The target was dihydrolipoamide dehydrogenase from Flavobacteriaceae, possibly a single domain of it: MKKILTLLFLATLMLTSCRNDDDVDFDTIGQTFEIDRVNFVTPEFVVNIPYPESIQVFDADVVLVYRLEEVIDGREVWEPLPTAPIFLNDVDNTTISYRFNFTSRDIDIYLESNNRNLTPPDLYGNQVFRIVVVPSAFAKNTKVDLLDFNAVQSALHLEF

The starting design was a 76-residue minibinder: SNLENAFEYLAEEAAEGASVDELARFLRRAVRRRLKSGIRTPEQLEEAFEARLGETENESLREALRRGLDYIRSKR

Co-folded model of the target and the binder:
């Protein structure tokens, strides 16, 4: 008789142990959107982007921004912001870059140029950005390279 | 030239541990922009890259320059 009670007690402990794993299961889901046809205009070369109503951004969230750099044979190449400098031409020293800042309400994207009048249209007009909003805990603890949009997209199963 | 400024920027990035893939991607963009605008011919770009490769000791940047040369040569 005592062996049966011992087996029932051990089975109960195993069920309790299995339930503990359910409580530590955190799904980190990034909130995302894309904005296209972005035009930087003089004099400030800044664009304000409010978050879509479908997205809730908290003060503790981190925002990642990627620029569509090029499409090569149907493959989209996404460049993280802040970008590396773009050394435009060899007649002068015109150099540009893209940077951003954010709040819980909006994002400002800046086109930095040391000569705005010589910035070509393919860099100030019709730009496309992808925005990913993640909790700060994810950004601090992830092994995913946040500079690689494809890695972030795959890790978080993002859809745009 | 602004291409030489780009090479100097990359030399600093390579010294700080930038990957070959990052350096090569940067160089491909620089090449593609110049070919698209007509600022330089493939032959002029090849000459500039060969000259820079001859001056470069950093192995990551040397590899990125060789990849850039392969890309330039494919456009001749």

The site centred on a target loop from Ala84 to Thr94, hydrophobic through Leu88 and mostly polar from Asn89 onward. Nearby lay the target's strand residues Glu69, Glu70 and Glu79, and its helical Asp122 and Leu123. The binder's first helix met the loop around Phe87, while its second helix and the following loop presented arginines to the acidic side chains. All structures and binding effects described here were predicted computationally, and none was measured.

Under Phe26→Asp/Arg32→Val/Arg34→Tyr, the predicted affinity moved downward from that of the starting design, the first baseline. Binder Asp26 only grazed target Ala84, where phenylalanine had rested against both Ala84 and Phe87. Valine gave up the arginine's contacts with target Glu70 and Ile72. Tyrosine hydrogen-bonded to target Asp90, but the salt bridge there and a bond to the Phe87 backbone were gone. Removing two positive charges from an acidic site plausibly contributed, though no change was isolated.

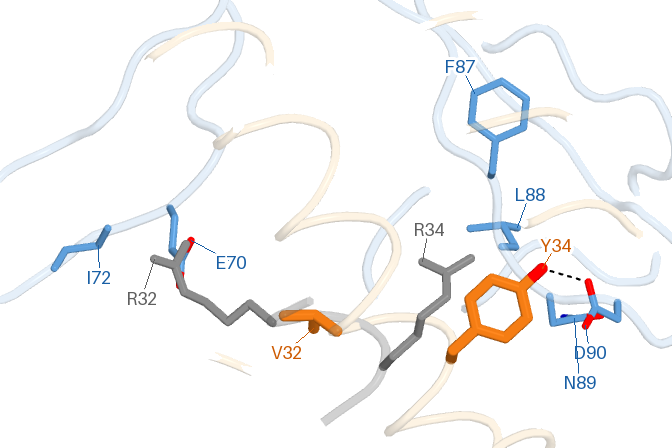
Arg34→Tyr and Arg32→Val near target Glu70, Ile72, Phe87 and Asp90, with old side chains gray, new ones orange and target residues blue. Here and below, any dashes link polar atoms that lie close in one sampled model; the description keeps to bonds found in a majority of the models.

What the Leu3→His/Ala6→Leu design did to predicted binding was reduce it sharply, and no reliable bound arrangement emerged. In the baseline, the backbone of binder Leu3 had hydrogen-bonded to target Asp90, and binder Ala6 had sat against target Phe87. Leucine may have been too large for the space that alanine filled, but the histidine could also have been responsible.

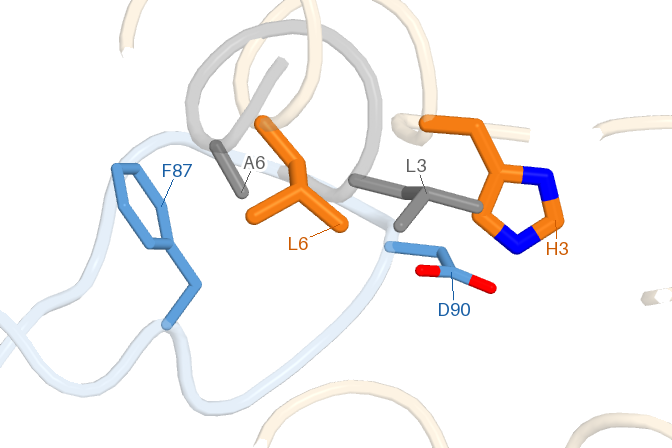
Leu3→His and Ala6→Leu beside target Phe87 and Asp90.

Where Ala30→Asn/Ile39→Thr was made, the computed affinity climbed. Binder Asn30 brushed target Phe87, whereas alanine had made no lasting contact. In the binder's loop, Thr39 kept the isoleucine's contact with target Asn89 but not with Asp90, and binder Arg34 also settled against Asn89. A small polar residue may have suited this polar stretch, although the two changes could not be separated. The pair became the baseline.

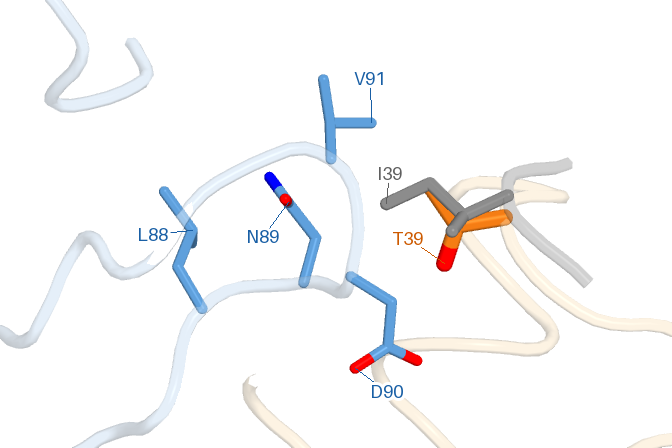
Ile39→Thr beside target Leu88, Asn89, Asp90 and Val91.

Under Tyr9→Asp, the modelled affinity moved steeply downward, and the binder could no longer be placed with confidence. The tyrosine, on the first helix, had lain against target Pro85 and Phe87. Aspartate offered those rings little nonpolar surface and brought negative charge to an acidic site, either of which could explain the loss.

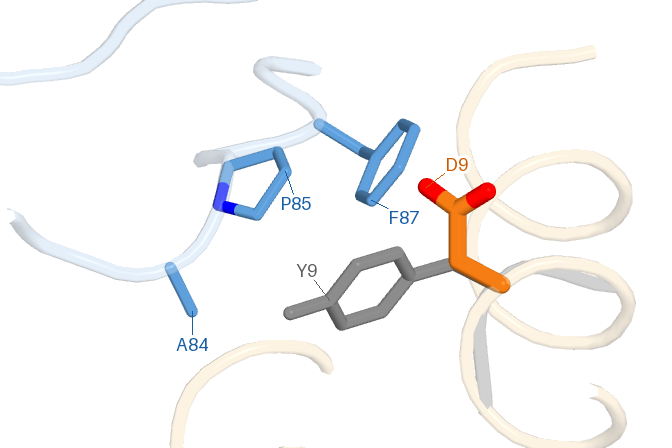
Tyr9→Asp laid onto the earlier design's pose, with target Ala84, Pro85 and Phe87.

Relative to the baseline, Asn2→Ser/Tyr9→Phe/Arg29→Tyr greatly reduced predicted binding. Binder Ser2 still hydrogen-bonded to the target loop's backbone but lacked the asparagine's reach to target Asn93 and Thr94. Binder Phe9 retained the contacts with target Pro85 and Phe87. Binder Tyr29 leaned on target Glu69 and Ile86, without the arginine's salt bridges to Glu69 and Glu79. The lost polar interactions made positions 2 and 29 the likelier causes.

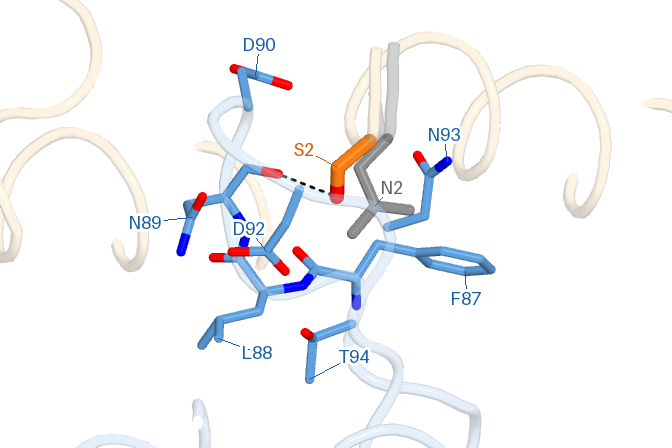
Asn2→Ser beside the target loop, including Phe87, Asn89, Asn93 and Thr94.

With Phe26→Gln, the binder's expected affinity climbed. The phenylalanine, on the second helix, had pressed against target Ala84 and Phe87, while glutamine only skimmed Ala84 and Pro85. Elsewhere, binder Arg29 gained a hydrogen bond to the target's Ala84 backbone and took over a contact with target Ile86 from binder Arg33, and binder Asn2 reached target Asp92. A flexible, neutral side chain perhaps let its neighbours settle more favorably. Gln26 joined the baseline.

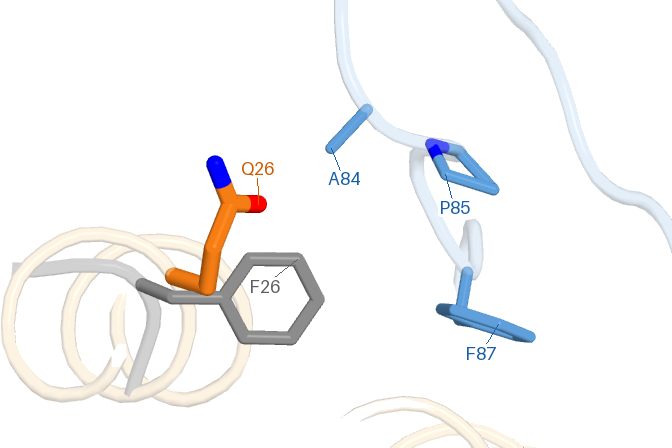
Phe26→Gln beside target Ala84, Pro85 and Phe87.

Under Glu22→Phe/Lys36→Ile/Lys75→Gln, the predicted affinity moved upward. Binder Phe22 lay against target Ala84, where glutamate had found no regular partner. Binder Ile36 surrendered the lysine's salt bridge to target Asp122, and position 75, on the fourth helix, stayed out of contact. Binder Arg28 gained a salt bridge to target Glu70, while binder Arg29 and Arg32 lost their respective links to target Ala84 and Ile72. The new hydrophobic contact may have helped, but it was not tested alone. All three changes were carried forward.

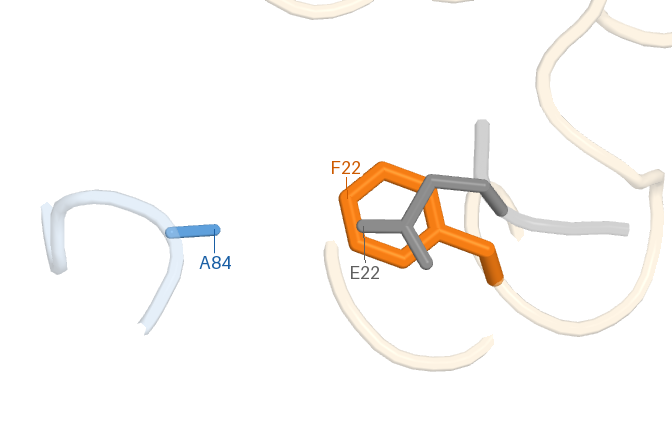
Glu22→Phe beside target Ala84.

What Asn2→Lys/Phe22→Ile/Arg34→Lys did to computed binding was weaken it severely, leaving no dependable model of the complex. Binder Asn2 had hydrogen-bonded to the target backbone at Asn89, Asp92 and Thr94. Binder Arg34 had done so at Phe87 and Asn89 while pairing with target Asp90. Lysine probably could not reproduce the bonding geometry of either an amide or a guanidinium group. The cost of removing the ring beside target Ala84 remained unresolved.

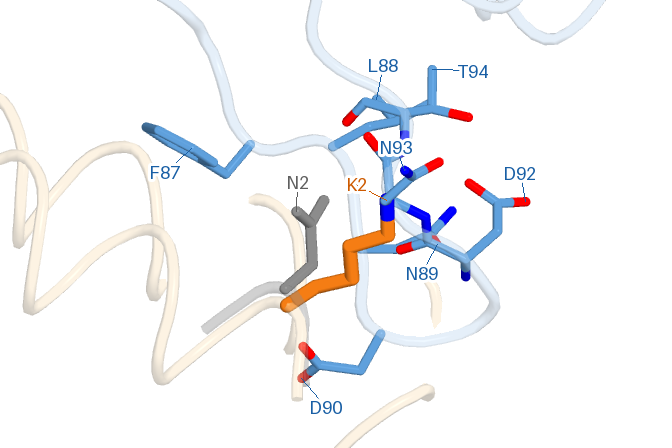
Asn2→Lys laid onto the earlier design's pose, with target loop residues including Asn89, Asp92 and Thr94.

Where Ala6→Gln was made, the modelled affinity fell a long way. Glutamine still touched target Phe87, as alanine had, and the only contact lost was the packing of binder Arg32 against target Glu70. The contacts did not explain so large a drop. One possibility was that a longer, polar side chain fitted poorly where the first helix approached the aromatic ring.

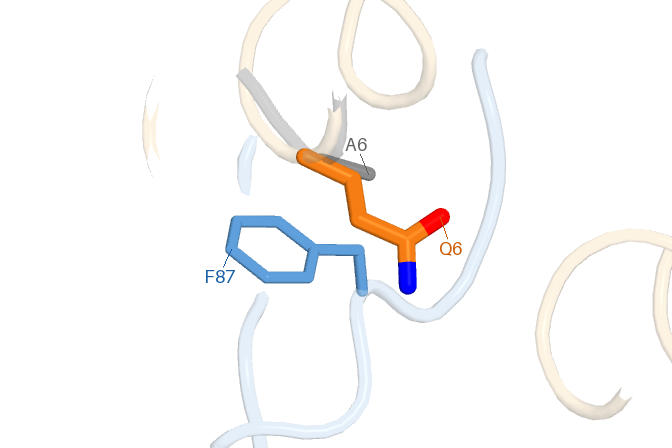
Ala6→Gln beside target Phe87.

Under Arg25→Lys/Asn30→Arg/Arg33→Glu, the predicted affinity moved far downward, and the binder adopted a different pose. Its Arg30 paired with target Glu34 and Asp36 and touched Phe160, while its Glu33 engaged target Arg130 and Gln153. Binder position 25 lost its faint contact with target Glu69 and Val77. In the baseline, binder Arg33 had lain along target Ile86, Leu88 and Leu123 and paired with Asp122, so reversing its charge may have undermined the original pose.

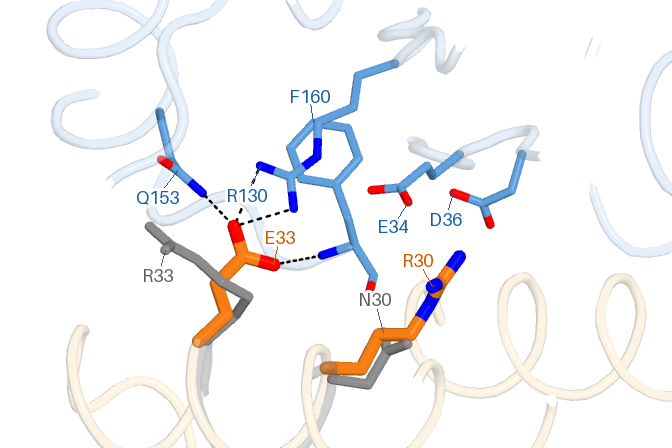
Arg33→Glu and Asn30→Arg, with the old binder laid onto the new pose, near target Glu34, Asp36, Arg130, Gln153 and Phe160.

The Val20→Ile/Glu50→Arg/Gly68→Ala design did essentially nothing to predicted binding. These positions, on the binder's second, third and fourth helices, had no persistent contact with the target before or after, which was consistent with the result. The changes were not kept.

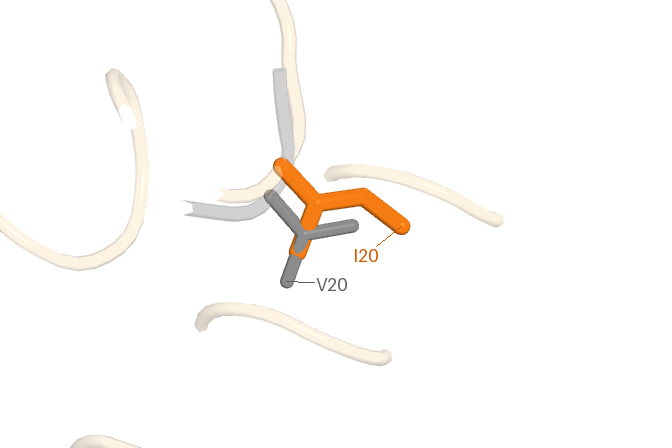
Val20→Ile, with no target residue close enough to be drawn.

With Asn2→Phe/Thr39→Arg/Arg40→Lys, the computed affinity dropped sharply. Binder Phe2 merely rested against target Asp90, in place of the asparagine's hydrogen-bond network. Binder Arg39 kept the contact with target Asn89 and bonded to the Leu88 backbone, but binder Lys40 lost the arginine's salt bridge to target Asp90. New backbone bonds from binder Asn5 and Arg29 came alongside lost interactions at its Arg28 and Arg34. A poorer grip on the loop's polar half seemed the likeliest explanation.

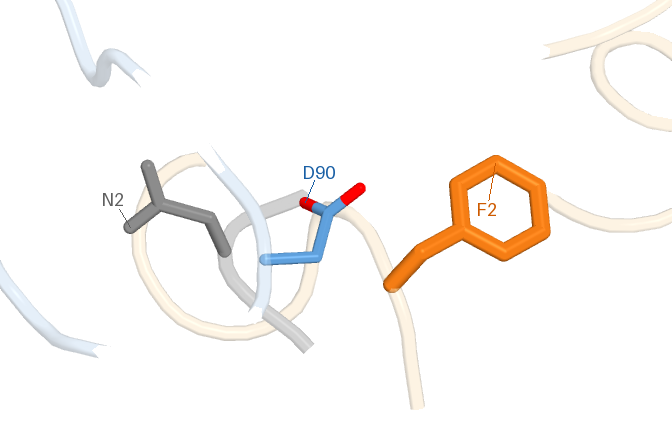
Asn2→Phe beside target Asp90, with the old binder laid onto the new pose.

Under Asn2→His/Ala6→Phe, the expected affinity moved strongly downward, and the binder's placement became uncertain. Histidine replaced the amide that had bonded to the target loop's backbone, and phenylalanine put a ring where a methyl group had met target Phe87. Either could have disrupted the fit, in keeping with the earlier designs that altered these positions.

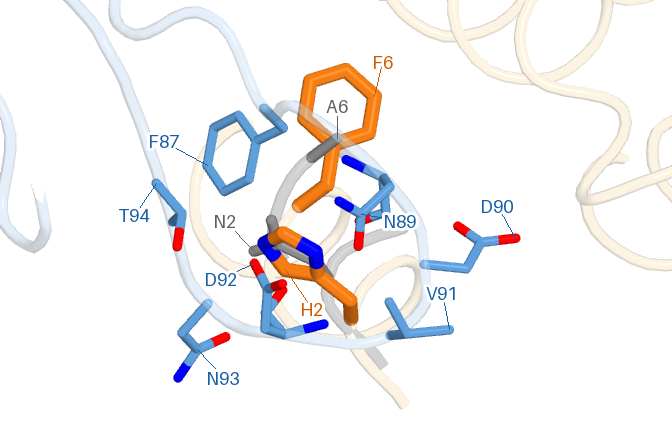
Asn2→His and Ala6→Phe beside target Phe87 and Asn89 through Thr94.

What Asn5→Leu/Arg33→Tyr did to modelled binding was reduce it greatly. Binder Leu5 touched target Phe87, as the asparagine had. Binder Tyr33 kept only target Ile86, losing Leu88, Leu123 and the salt bridge to Asp122. In addition, binder Asn2 let go of target Asp92 and binder Arg34 lost its bond to the target's Asn89 backbone. A new contact between binder Ser1 and target Asp90 apparently did not compensate.

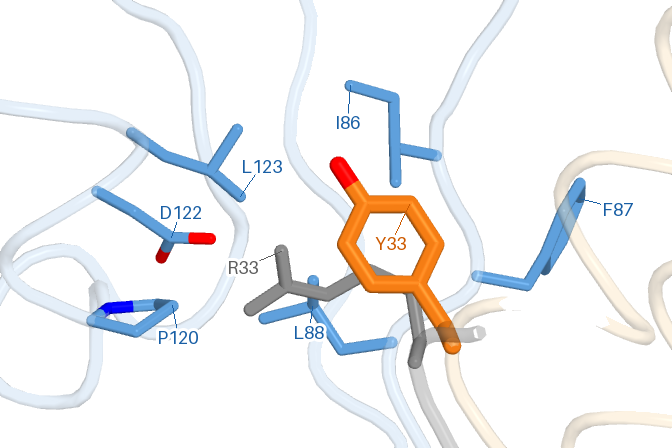
Arg33→Tyr among target Ile86, Leu88, Asp122 and Leu123.

Where Arg29→Asn/Arg33→Leu was made, the predicted affinity fell steeply. Binder Asn29 offered a hydrogen bond to target Glu69 in place of salt bridges to Glu69 and Glu79. Binder Leu33 scarcely reached target Ile86, Phe87 and Leu88, and could not pair with Asp122. The arginine at 29 had sat near the like charge of target Arg67, but any relief from that repulsion seemed outweighed by the loss of two long, positive side chains.

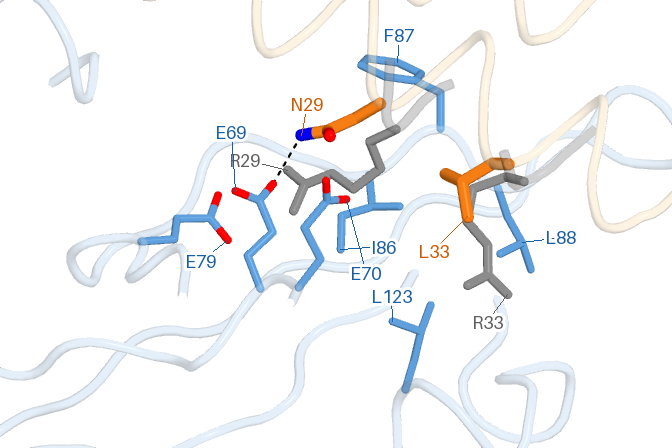
Arg29→Asn and Arg33→Leu near target Glu69, Glu79, Ile86, Leu88 and Leu123.

Under Leu3→Tyr, the computed affinity moved far downward. The backbone at binder position 3 still hydrogen-bonded to target Asp90, but the neighbouring bond from the backbone of binder Asn2 disappeared. The free backbone NH groups at the start of a helix are natural partners for a carboxylate, and the larger ring may have disturbed their alignment. That loss only partly explained the size of the effect.

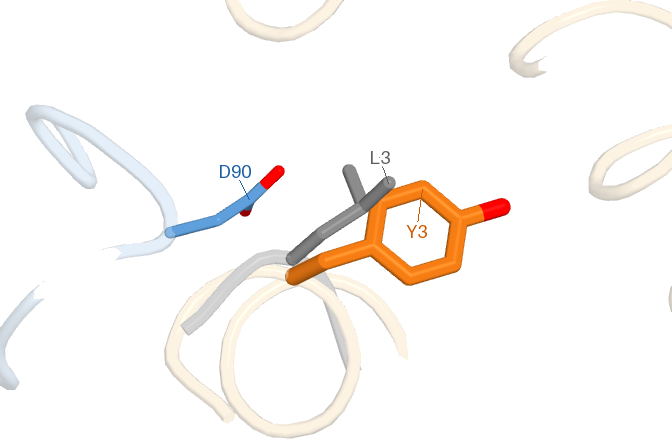
Leu3→Tyr beside target Asp90.

Relative to the baseline, Arg25→Pro/Gln26→Asn reduced predicted binding. Proline removed the arginine's light touch on target Glu69 and Val77, while asparagine skimmed target Ala84 and Pro85 much as glutamine had. Binder Asn2 also lost its contacts with target Asp92. Because proline lacks a backbone NH, it may have strained the second helix, though the shorter amide could have contributed too.

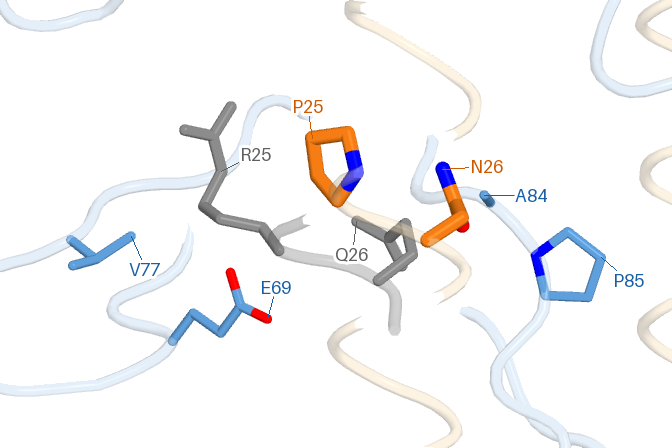
Gln26→Asn and Arg25→Pro near target Glu69, Val77, Ala84 and Pro85.

Where Arg33→Tyr was made alone, the modelled affinity slipped. Tyrosine again held only target Ile86, giving up Leu88, Leu123 and Asp122. Arginine probably suited this spot because its aliphatic stem covered the hydrophobic residues while its charged tip reached the aspartate. The drop was smaller than with Asn5→Leu/Arg33→Tyr, implying that the leucine had added a cost of its own in that pair.

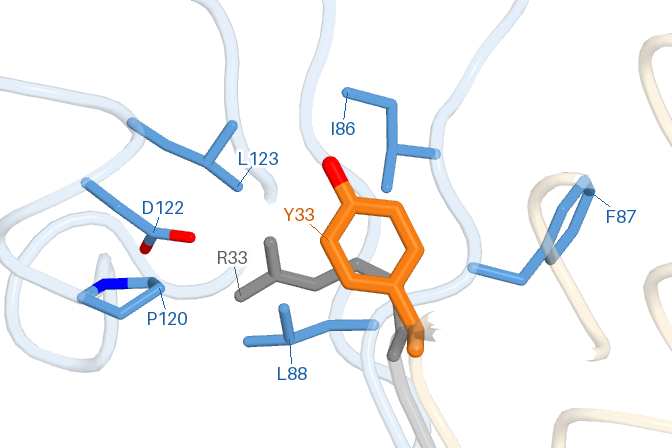
Arg33→Tyr as a single change, with target Ile86, Leu88, Asp122 and Leu123.

The best design overall carried Glu22→Phe/Phe26→Gln/Ala30→Asn/Lys36→Ile/Ile39→Thr/Lys75→Gln. Its interface was modelled with confidence, and it was predicted to bind far better than the starting design.

Its sequence was: SNLENAFEYLAEEAAEGASVDFLARQLRRNVRRRLISGTRTPEQLEEAFEARLGETENESLREALRRGLDYIRSQR

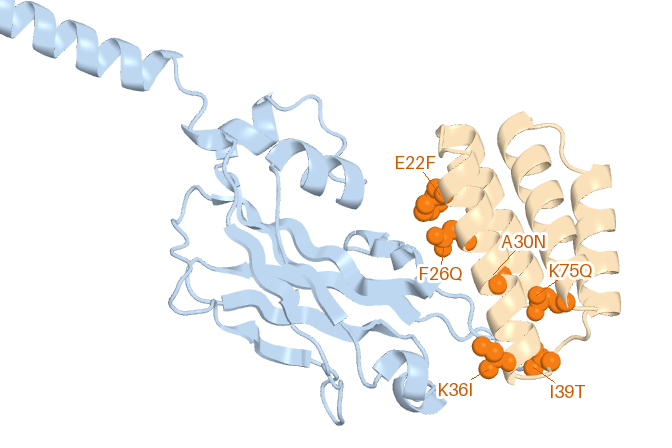
The whole final complex, with the target pale blue, the binder pale orange and the side chains that differ from the start as orange spheres.

The predictions favored a binder that matched both halves of the target loop. On the polar half, that meant Asn at binder position 2 and Arg at 34 bonding to the target backbone, with target Asp90 held by binder Arg34, Arg40 and the backbone of Asn2 and Leu3. On the hydrophobic half, it meant binder Asn5, a small Ala6 and an aromatic Tyr9 gathered around target Phe87. Along the second helix, they favored long, positive side chains: Arg29 for target Glu69 and Glu79, Arg28 and Arg32 for target Glu70, and Arg33 for target Asp122 and its hydrophobic neighbours.

The predicted gains came from changes around this core. Neutral, polar Gln at binder position 26 was the only one shown to help on its own, while Phe22, Asn30 and Thr39 arrived in favorable combinations. Single changes argued against Tyr at binder position 3, Gln at 6, Asp at 9 and Tyr at 33. Combined changes argued, less directly, against other bulky residues at 6, proline at 25, and any of the tested replacements for Asn2, Arg29 or Arg34.